Side-chain swaps in a nanobody designed against LysC

The target is the Rz1-like lysis system protein LysC from Desulfovibrio.

Target sequence: TWKKGLRNAELCLVMSSMTAIFGCSHPAPQPAVITPPRVLLEPCAEPQNSGATLELLKAGDTEGAALAHVRYAIAVREAMALCNSRLSAIRLYYDGMEEVLRE

Starting nanobody, numbered sequentially along its chain: QVQLVESGGGLVQAGGSLKVSCAASGRTRRIFFTAWFRQAPGKEREFVSGIFPDDITTYADSVKGRFTISRDNTKNTVSLQMDSLKPEDTAVYYCAAVRLPGGDLSLPEEYSYWGQGTQVTVSS

A model of the two together, with the target as the first chain:
Amino acid sequence: TWKKGLRNAELCLVMSSMTAIFGCSHPAPQPAVITPPRVLLEPCAEPQNSGATLELLKAGDTEGAALAHVRYAIAVREAMALCNSRLSAIRLYYDGMEEVLRE
Amino acid sequence: QVQLVESGGGLVQAGGSLKVSCAASGRTRRIFFTAWFRQAPGKEREFVSGIFPDDITTYADSVKGRFTISRDNTKNTVSLQMDSLKPEDTAVYYCAAVRLPGGDLSLPEEYSYWGQGTQVTVSS
Repeated sequence: TWKKGLRNAELCLVMSSMTAIFGCSHPAPQPAVITPPRVLLEPCAEPQNSGATLELLKAGDTEGAALAHVRYAIAVREAMALCNSRLSAIRLYYDGMEEVLRE
Repeated sequence: QVQLVESGGGLVQAGGSLKVSCAASGRTRRIFFTAWFRQAPGKEREFVSGIFPDDITTYADSVKGRFTISRDNTKNTVSLQMDSLKPEDTAVYYCAAVRLPGGDLSLPEEYSYWGQGTQVTVSS
């Protein structure tokens, strides 16, 4: 969570002209930990193809095996696209942070 | 600043469907995450669903598979399609948005902008 404590600490120095050290005796604010939302940081999905294609090949069902592999390839492509979108969202998060900090 | 206005609430029978919408106006391009919260009488506001840039979505466990969040960038609108509604879904539904959230999106204090809410009532 963001905290306003850093700015409050700076204001303490401005206010302490008559109360030397005691005006700044308030506990220092705890620094904010700035991380993207955790859901963006989870490992990307790795679709599995173990079993299905091989089982069909062993049974001599080459058409079924080919269809199972196409479904796997589509799942992999979809997982990769989602993973790239997540990286894009993380980049946008840090771009927004840089903009706020430059203000 | 950003203003959020919810619409689409109403009364529906259990098992029915309802769509609520959140129209955003103002400096909306700075919004990073938009979410729906809901608050039943006597309970705390709870996270329902949210949407990131590039339409990455997340859902509370209690609504997964029943609710779908979506965004229309041409209308600056985020919508929540609620299917298979239960009486427990009865609540005021709030739209919320934030520019730079922390790590826990379920916390209402992470959000800078809030709508006034729309009532959803599910009768048994």

All structures and effects on binding described here are computed predictions, not laboratory measurements.

The first variant makes three CDR3 swaps, L100W, G102I and L105I. The binder's Leu100 rests against the target's Tyr93, Met97 and Val100, while Gly102 grazes target Thr35 and Pro37, and Leu105 lies on Pro37. The modelled interface deteriorates, and no reliable pose emerges. The added bulk may crowd the loop, but no single swap can be blamed.

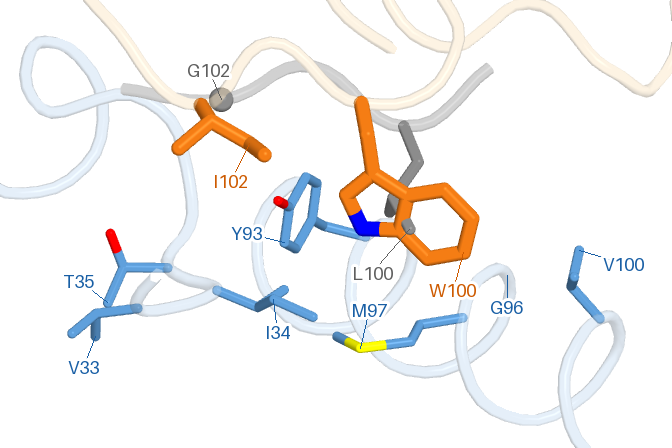
L100W and G102I near target Thr35, Tyr93 and Met97, with old side chains gray, new ones orange and target residues blue. In every panel, a dashed line is a polar contact in that particular model; some don't hold up in repeat predictions, and the text doesn't count them.

The next variant pairs D54S in CDR2 with E110P in CDR3. The binder's Asp54 hydrogen-bonds to target Ser88, and Glu110 has no lasting contact. The calculation strongly disfavors the pair and cannot place the nanobody with confidence. Serine may be too short here, or proline may distort CDR3.

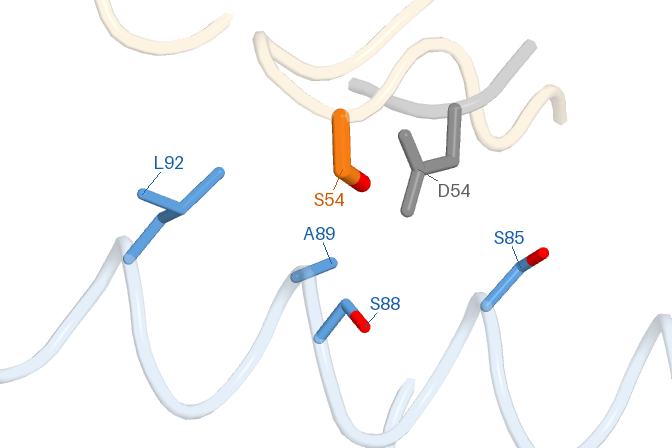
D54S beside target Ser85, Ser88 and Leu92.

R30N replaces a CDR1 arginine that forms salt bridges with target Glu99 and Glu103, and I56L alters a CDR2 residue lying against target Leu40, Ser85 and Arg86. This variant is predicted to bind more tightly and becomes the parent sequence, the design on which further swaps are made. Asn30 has no steady partner and Leu56 keeps only Arg86. The contacts do not explain the gain, though those salt bridges appear dispensable.

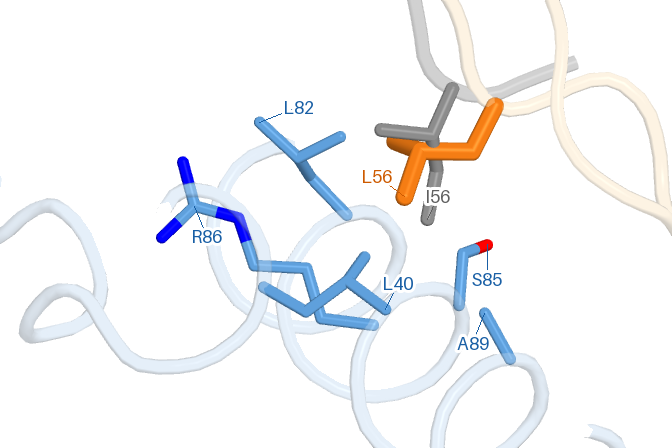
I56L among target Leu40, Ser85 and Arg86.

N30L, P53A and L56Y follow. In the binder, Asn30 is free, Pro53 sits on target Leu92, and Leu56 on target Arg86. The combination is predicted to be damaging. Tyr56 reaches target Leu40, Leu82 and Ser85 and hydrogen-bonds to Arg86, but Ala53 only brushes Leu92 and Leu30 finds no partner. Losing proline's rigidity may outweigh the new contacts, or tyrosine may fit less well than they suggest.

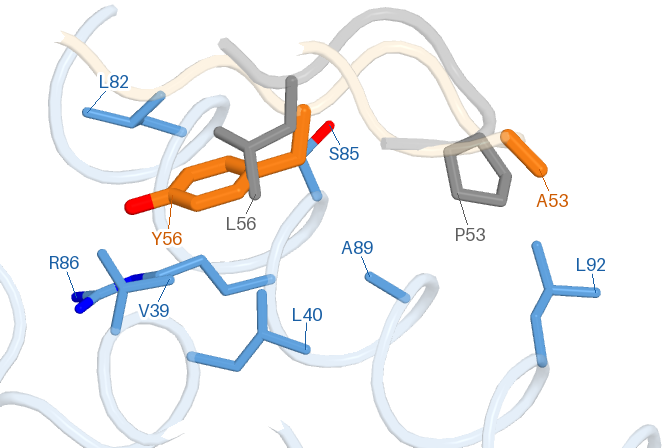
L56Y and P53A near target Leu82, Arg86 and Leu92.

D54L removes the binder's hydrogen-bonding group at target Ser88, while L100W enlarges the side chain on target Tyr93, Met97 and Val100. Weaker binding is predicted. Leu54 meets target Leu92 and Trp100 adds target Gly96, but the binder's Arg99 leaves target Val100. Tryptophan may displace its neighbor, and leucine cannot hydrogen-bond to the nearby serines.

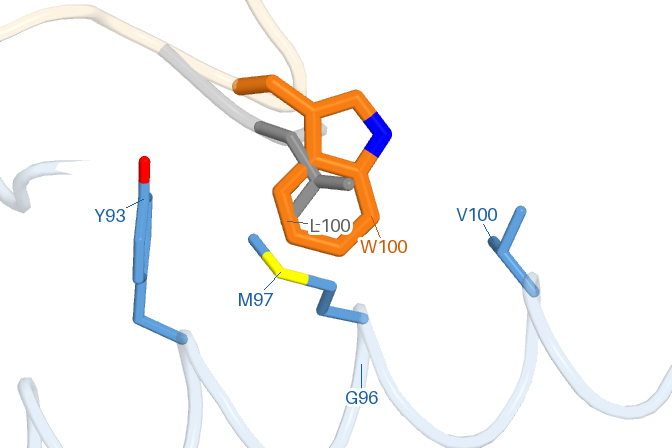
L100W against target Tyr93, Gly96, Met97 and Val100.

L100K and P101A change adjacent CDR3 residues. The binder's Leu100 covers the same hydrophobic patch, and Pro101 touches target Pro37 and Tyr93, with a backbone hydrogen bond to the latter. The modelled interface deteriorates sharply, leaving no dependable pose. A charge on a nonpolar surface and a looser backbone are both plausible causes.

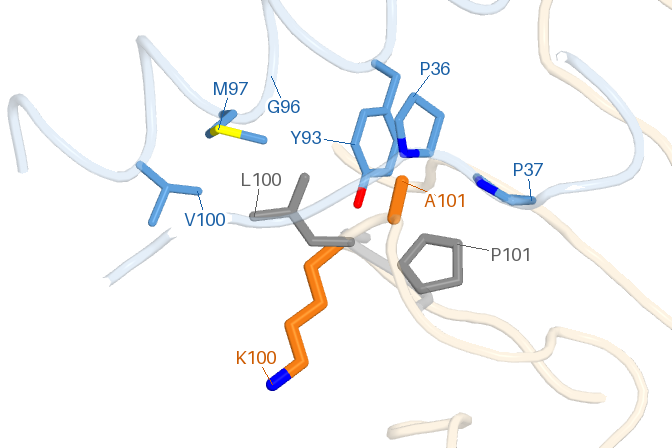
P101A and L100K overlaid on the parent's pose, near target Pro37, Tyr93 and Met97.

Next come D54N, G102S and S112D. The binder's Asp54 bonds to target Ser88, Gly102 skims the target loop from Thr35 to Pro37, and Ser112 has no steady contact. The modelled interface improves, and all three swaps enter the parent sequence. Asn54 hydrogen-bonds to the side chain and backbone of target Ser85 and nestles against Ala89 and Leu92, while Ser102 touches only lightly and Asp112 remains free. Unlike aspartate, an amide can donate a hydrogen bond to a backbone carbonyl, which may explain the gain, although this swap is not tested alone.

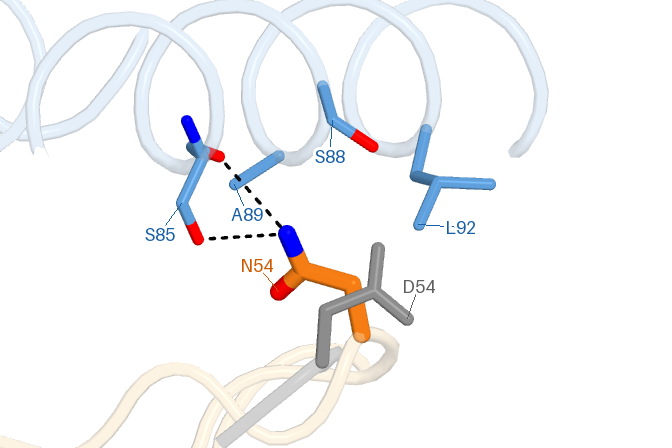
D54N among target Ser85, Ser88, Ala89 and Leu92.

D55G, D104E and L107D alter binder residues with no steady hold on the target. They are predicted to be tolerated, without benefit, so the parent sequence stays. The longer Glu104 forms a salt bridge with target Arg38, and the other two remain free. An exposed ion pair may be worth little when it competes with water.

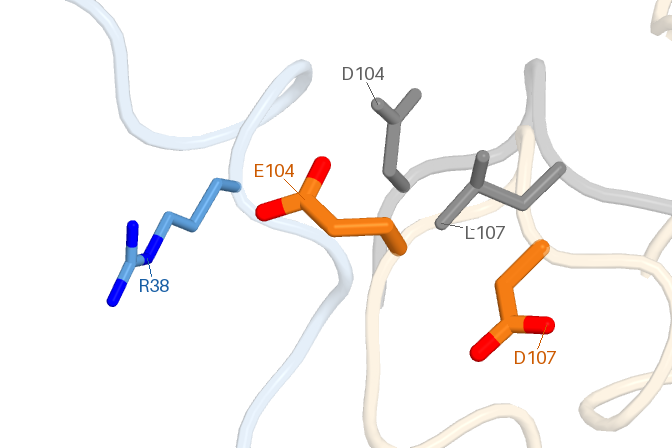
D104E and L107D with target Arg38.

Another variant combines T57L and T58N in CDR2 with D104E, again at binder positions lacking steady contacts. The calculation shows essentially no change. Leu57 stays free, Asn58 grazes target Val39 and Glu104 only brushes target Arg38, suggesting that these positions are peripheral.

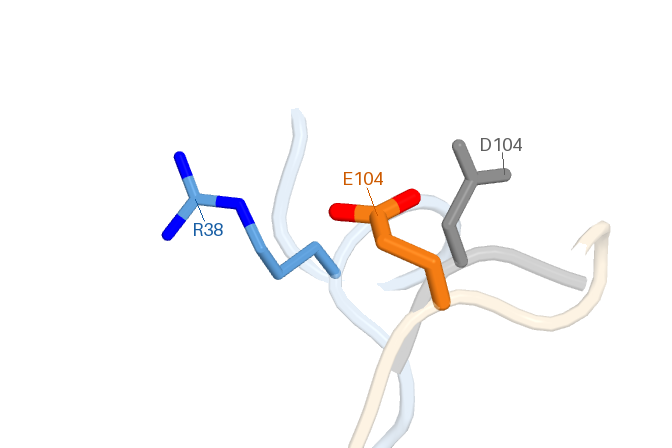
D104E beside target Arg38.

T58N and D104E are then tried as a pair, replacing the same uninvolved threonine and aspartate. Predicted binding is about level with the parent sequence, which is retained. The faint contacts with target Val39 and Arg38 recur, so T57L seems to have made little difference.

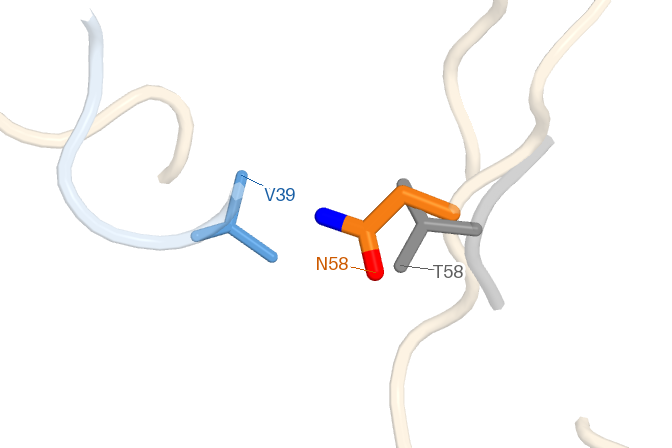
T58N beside target Val39.

L56V, L100I and S102T each introduce a beta-branched side chain. The binder's Leu56 lies on target Ser85 and Arg86, Leu100 on target Tyr93 and Met97, and Ser102 lightly on target Thr35, Pro36 and Tyr93. This variant is predicted to bind much more weakly. Val56 loses Arg86, Ile100 trades Tyr93 for Val100, and Thr102 settles on target Ile34; the binder's Asn54 also loses a bond to Ser85. Branching close to the backbone probably changes reach and fit, even where the chemistry is similar.

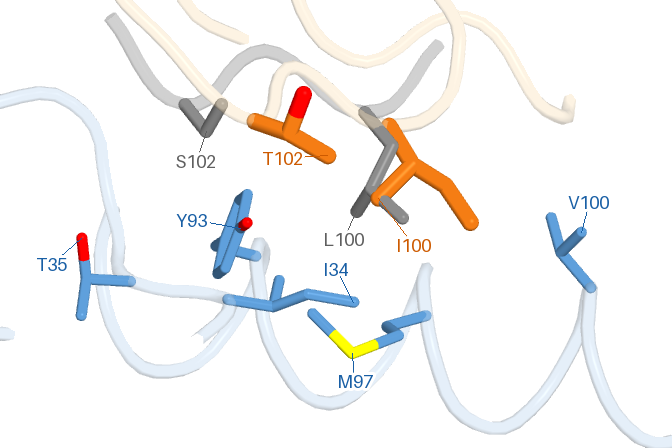
L100I and S102T near target Ile34, Tyr93, Met97 and Val100.

T58N returns with V98A in CDR3, and neither old residue steadily touches the target. The pair is predicted to be advantageous and joins the parent sequence. Asn58 grazes target Val39 and Ala98 makes no contact. Elsewhere, the binder's Leu100 gains target Trp2 and Leu101, and Ser102 hydrogen-bonds to the backbone of target Thr35, though Pro101 no longer packs against Tyr93. Since T58N brought no gain in earlier combinations, the smaller Ala98 may be letting CDR3 settle, but it is not tested alone.

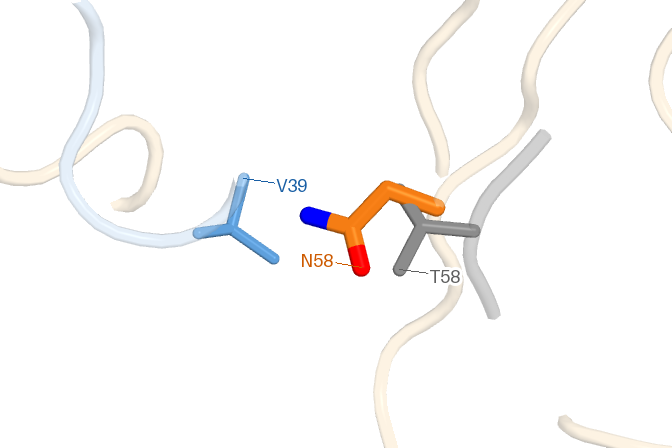
T58N and target Val39.

F32P and L100S replace two large nonpolar binder residues. Phe32 in CDR1 spans target Pro37, Leu40, Leu92 and Tyr93, and Leu100 now meets target Trp2, Ile34, Tyr93, Met97, Val100 and Leu101. The swaps are predicted to be severely damaging, and no trustworthy pose remains. Both probably leave hydrophobic surface uncovered.

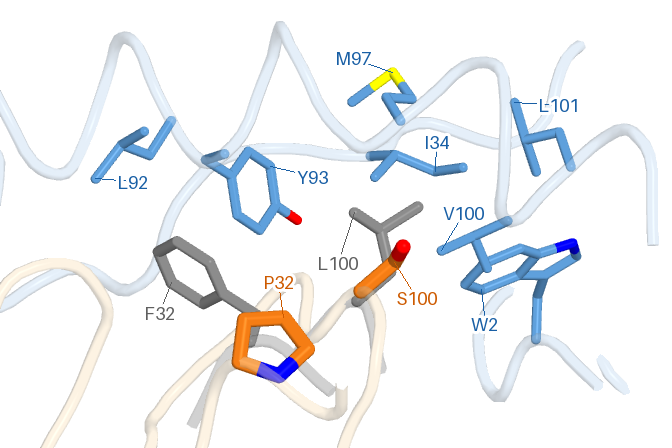
L100S and F32P overlaid on the parent's pose, near target Trp2, Leu92, Tyr93 and Met97.

F32L shrinks that same phenylalanine, while R99Y replaces a binder arginine that leans on target Val100 and pairs with target Glu103. The modelled interface deteriorates greatly. Leu32 keeps Leu92 and Tyr93 but loses Pro37 and Leu40, and Tyr99 merely grazes target Lys3. Leucine seems too small to bridge the two target segments, and tyrosine cannot supply the salt bridge.

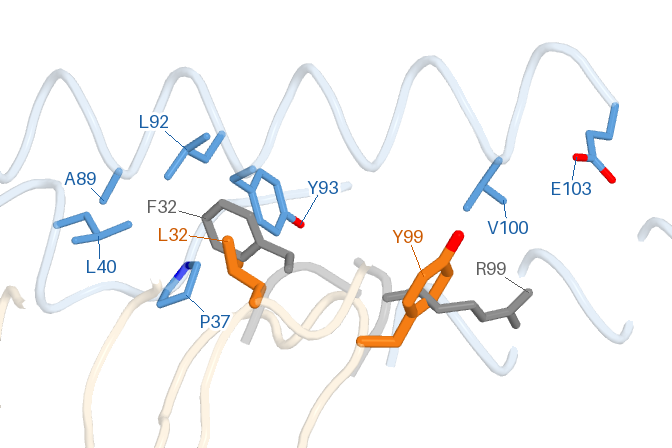
F32L and R99Y with target Pro37, Leu40, Tyr93 and Glu103.

R99N and Y111D change the binder's partner for target Val100 and Glu103, along with a CDR3 tyrosine that has no steady contact. The variant is heavily disfavored by the calculation, which finds no convincing pose. Asparagine lacks arginine's reach and charge, and Tyr111 may have been supporting the loop.

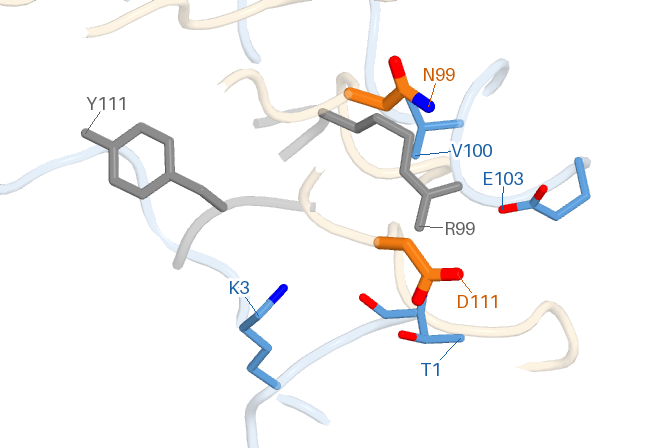
R99N and Y111D overlaid on the parent's pose, near target Lys3, Val100 and Glu103.

P53Y and L56Y put two rings into CDR2, where the binder's Pro53 brushes target Leu92 and Leu56 lies on target Ser85 and Arg86. Far weaker binding is predicted. Tyr56 again reaches target Leu40 and Leu82 and bonds to Arg86, while Tyr53 gains nothing. The binder's Phe52 loses target Ala89 and picks up Pro37 and Val39, and Ser102 loses a bond to target Thr35, so the bulk may shift the whole nanobody.

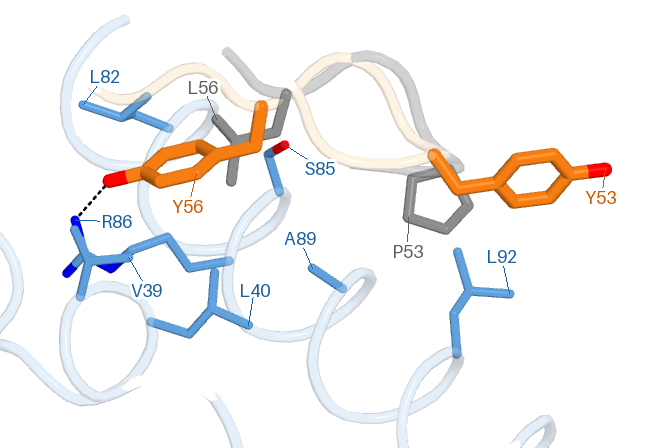
L56Y and P53Y near target Leu40, Leu82, Arg86 and Leu92.

F52Y adds a hydroxyl to the binder ring resting on target Leu40 and Ala89, and L100G strips the side chain from the patch around target Tyr93 and Met97. The modelled interface deteriorates drastically, with no reliable placement. Emptying that patch is a likely cause, though burying a hydroxyl could also be costly.

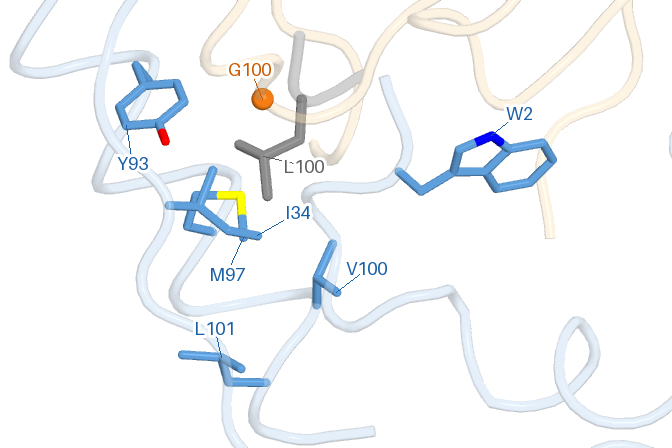
L100G near target Trp2, Tyr93, Met97 and Leu101.

F32L is now paired with L105P. The binder's Phe32 spans target Pro37, Leu40, Leu92 and Tyr93, and Leu105 also touches Pro37. The calculation disfavors this variant by a wide margin. Pro105 keeps its contact, but Leu32 holds only target Tyr93 and Gly96, and the binder's Ser102 loses its bonds to target Thr35. Both F32L variants give up Pro37 and Leu40 at this position, suggesting that the ring's breadth matters.

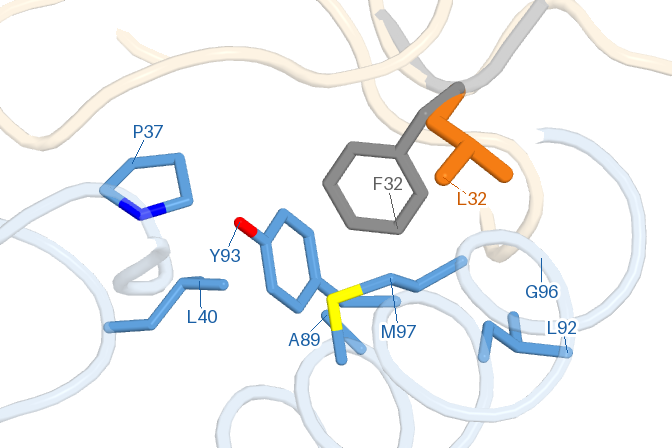
F32L among target Pro37, Leu40, Tyr93 and Gly96.

The best design carries R30N, D54N, I56L, T58N, V98A, G102S and S112D. It is predicted to bind much more tightly than the starting nanobody, although confidence in its modelled interface is only moderate.

Final sequence: QVQLVESGGGLVQAGGSLKVSCAASGRTRNIFFTAWFRQAPGKEREFVSGIFPNDLTNYADSVKGRFTISRDNTKNTVSLQMDSLKPEDTAVYYCAAARLPSGDLSLPEEYDYWGQGTQVTVSS

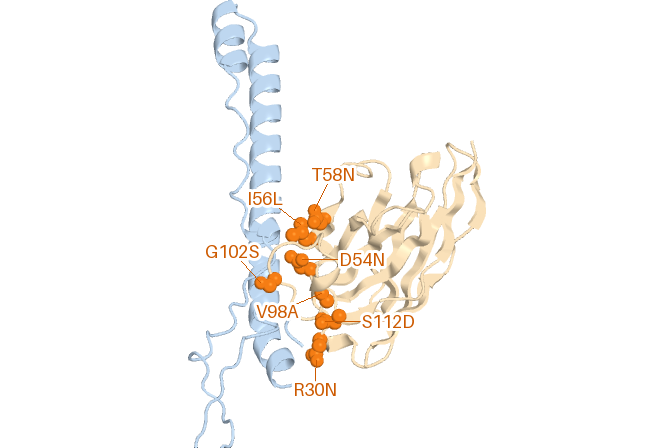
The final complex, with the target pale blue, the binder pale orange and side chains that differ from the start as orange spheres.

For this target, the predictions favor a hydrophobic center. The binder's Phe32 bridges target Pro37 and Leu40 to Leu92 and Tyr93, Phe52 covers target Leu40 and Ala89, and Leu100 fills the patch around target Tyr93, Met97 and Val100, with Pro101 beside it. At the rim, they favor an amide at binder position 54 facing target Ser85, leucine at 56 against Arg86, a small hydroxyl at 102 for Thr35, and arginine at 99 for Glu103. Alanine at 98 may help indirectly. The final model also pairs the binder's Arg29 with target Glu99 and Asp112 with target Lys3, but a salt bridge to target Arg38 brought no evident gain.

Because the swaps came in groups, individual attributions remain inferences. Still, every variant that replaces the binder's Phe32, Pro53, Arg99 or Leu100, or puts tyrosine at 56, is disfavored. The calculations argue against shrinking, charging or overfilling the hydrophobic center, and against taking extra contacts as proof of a better fit.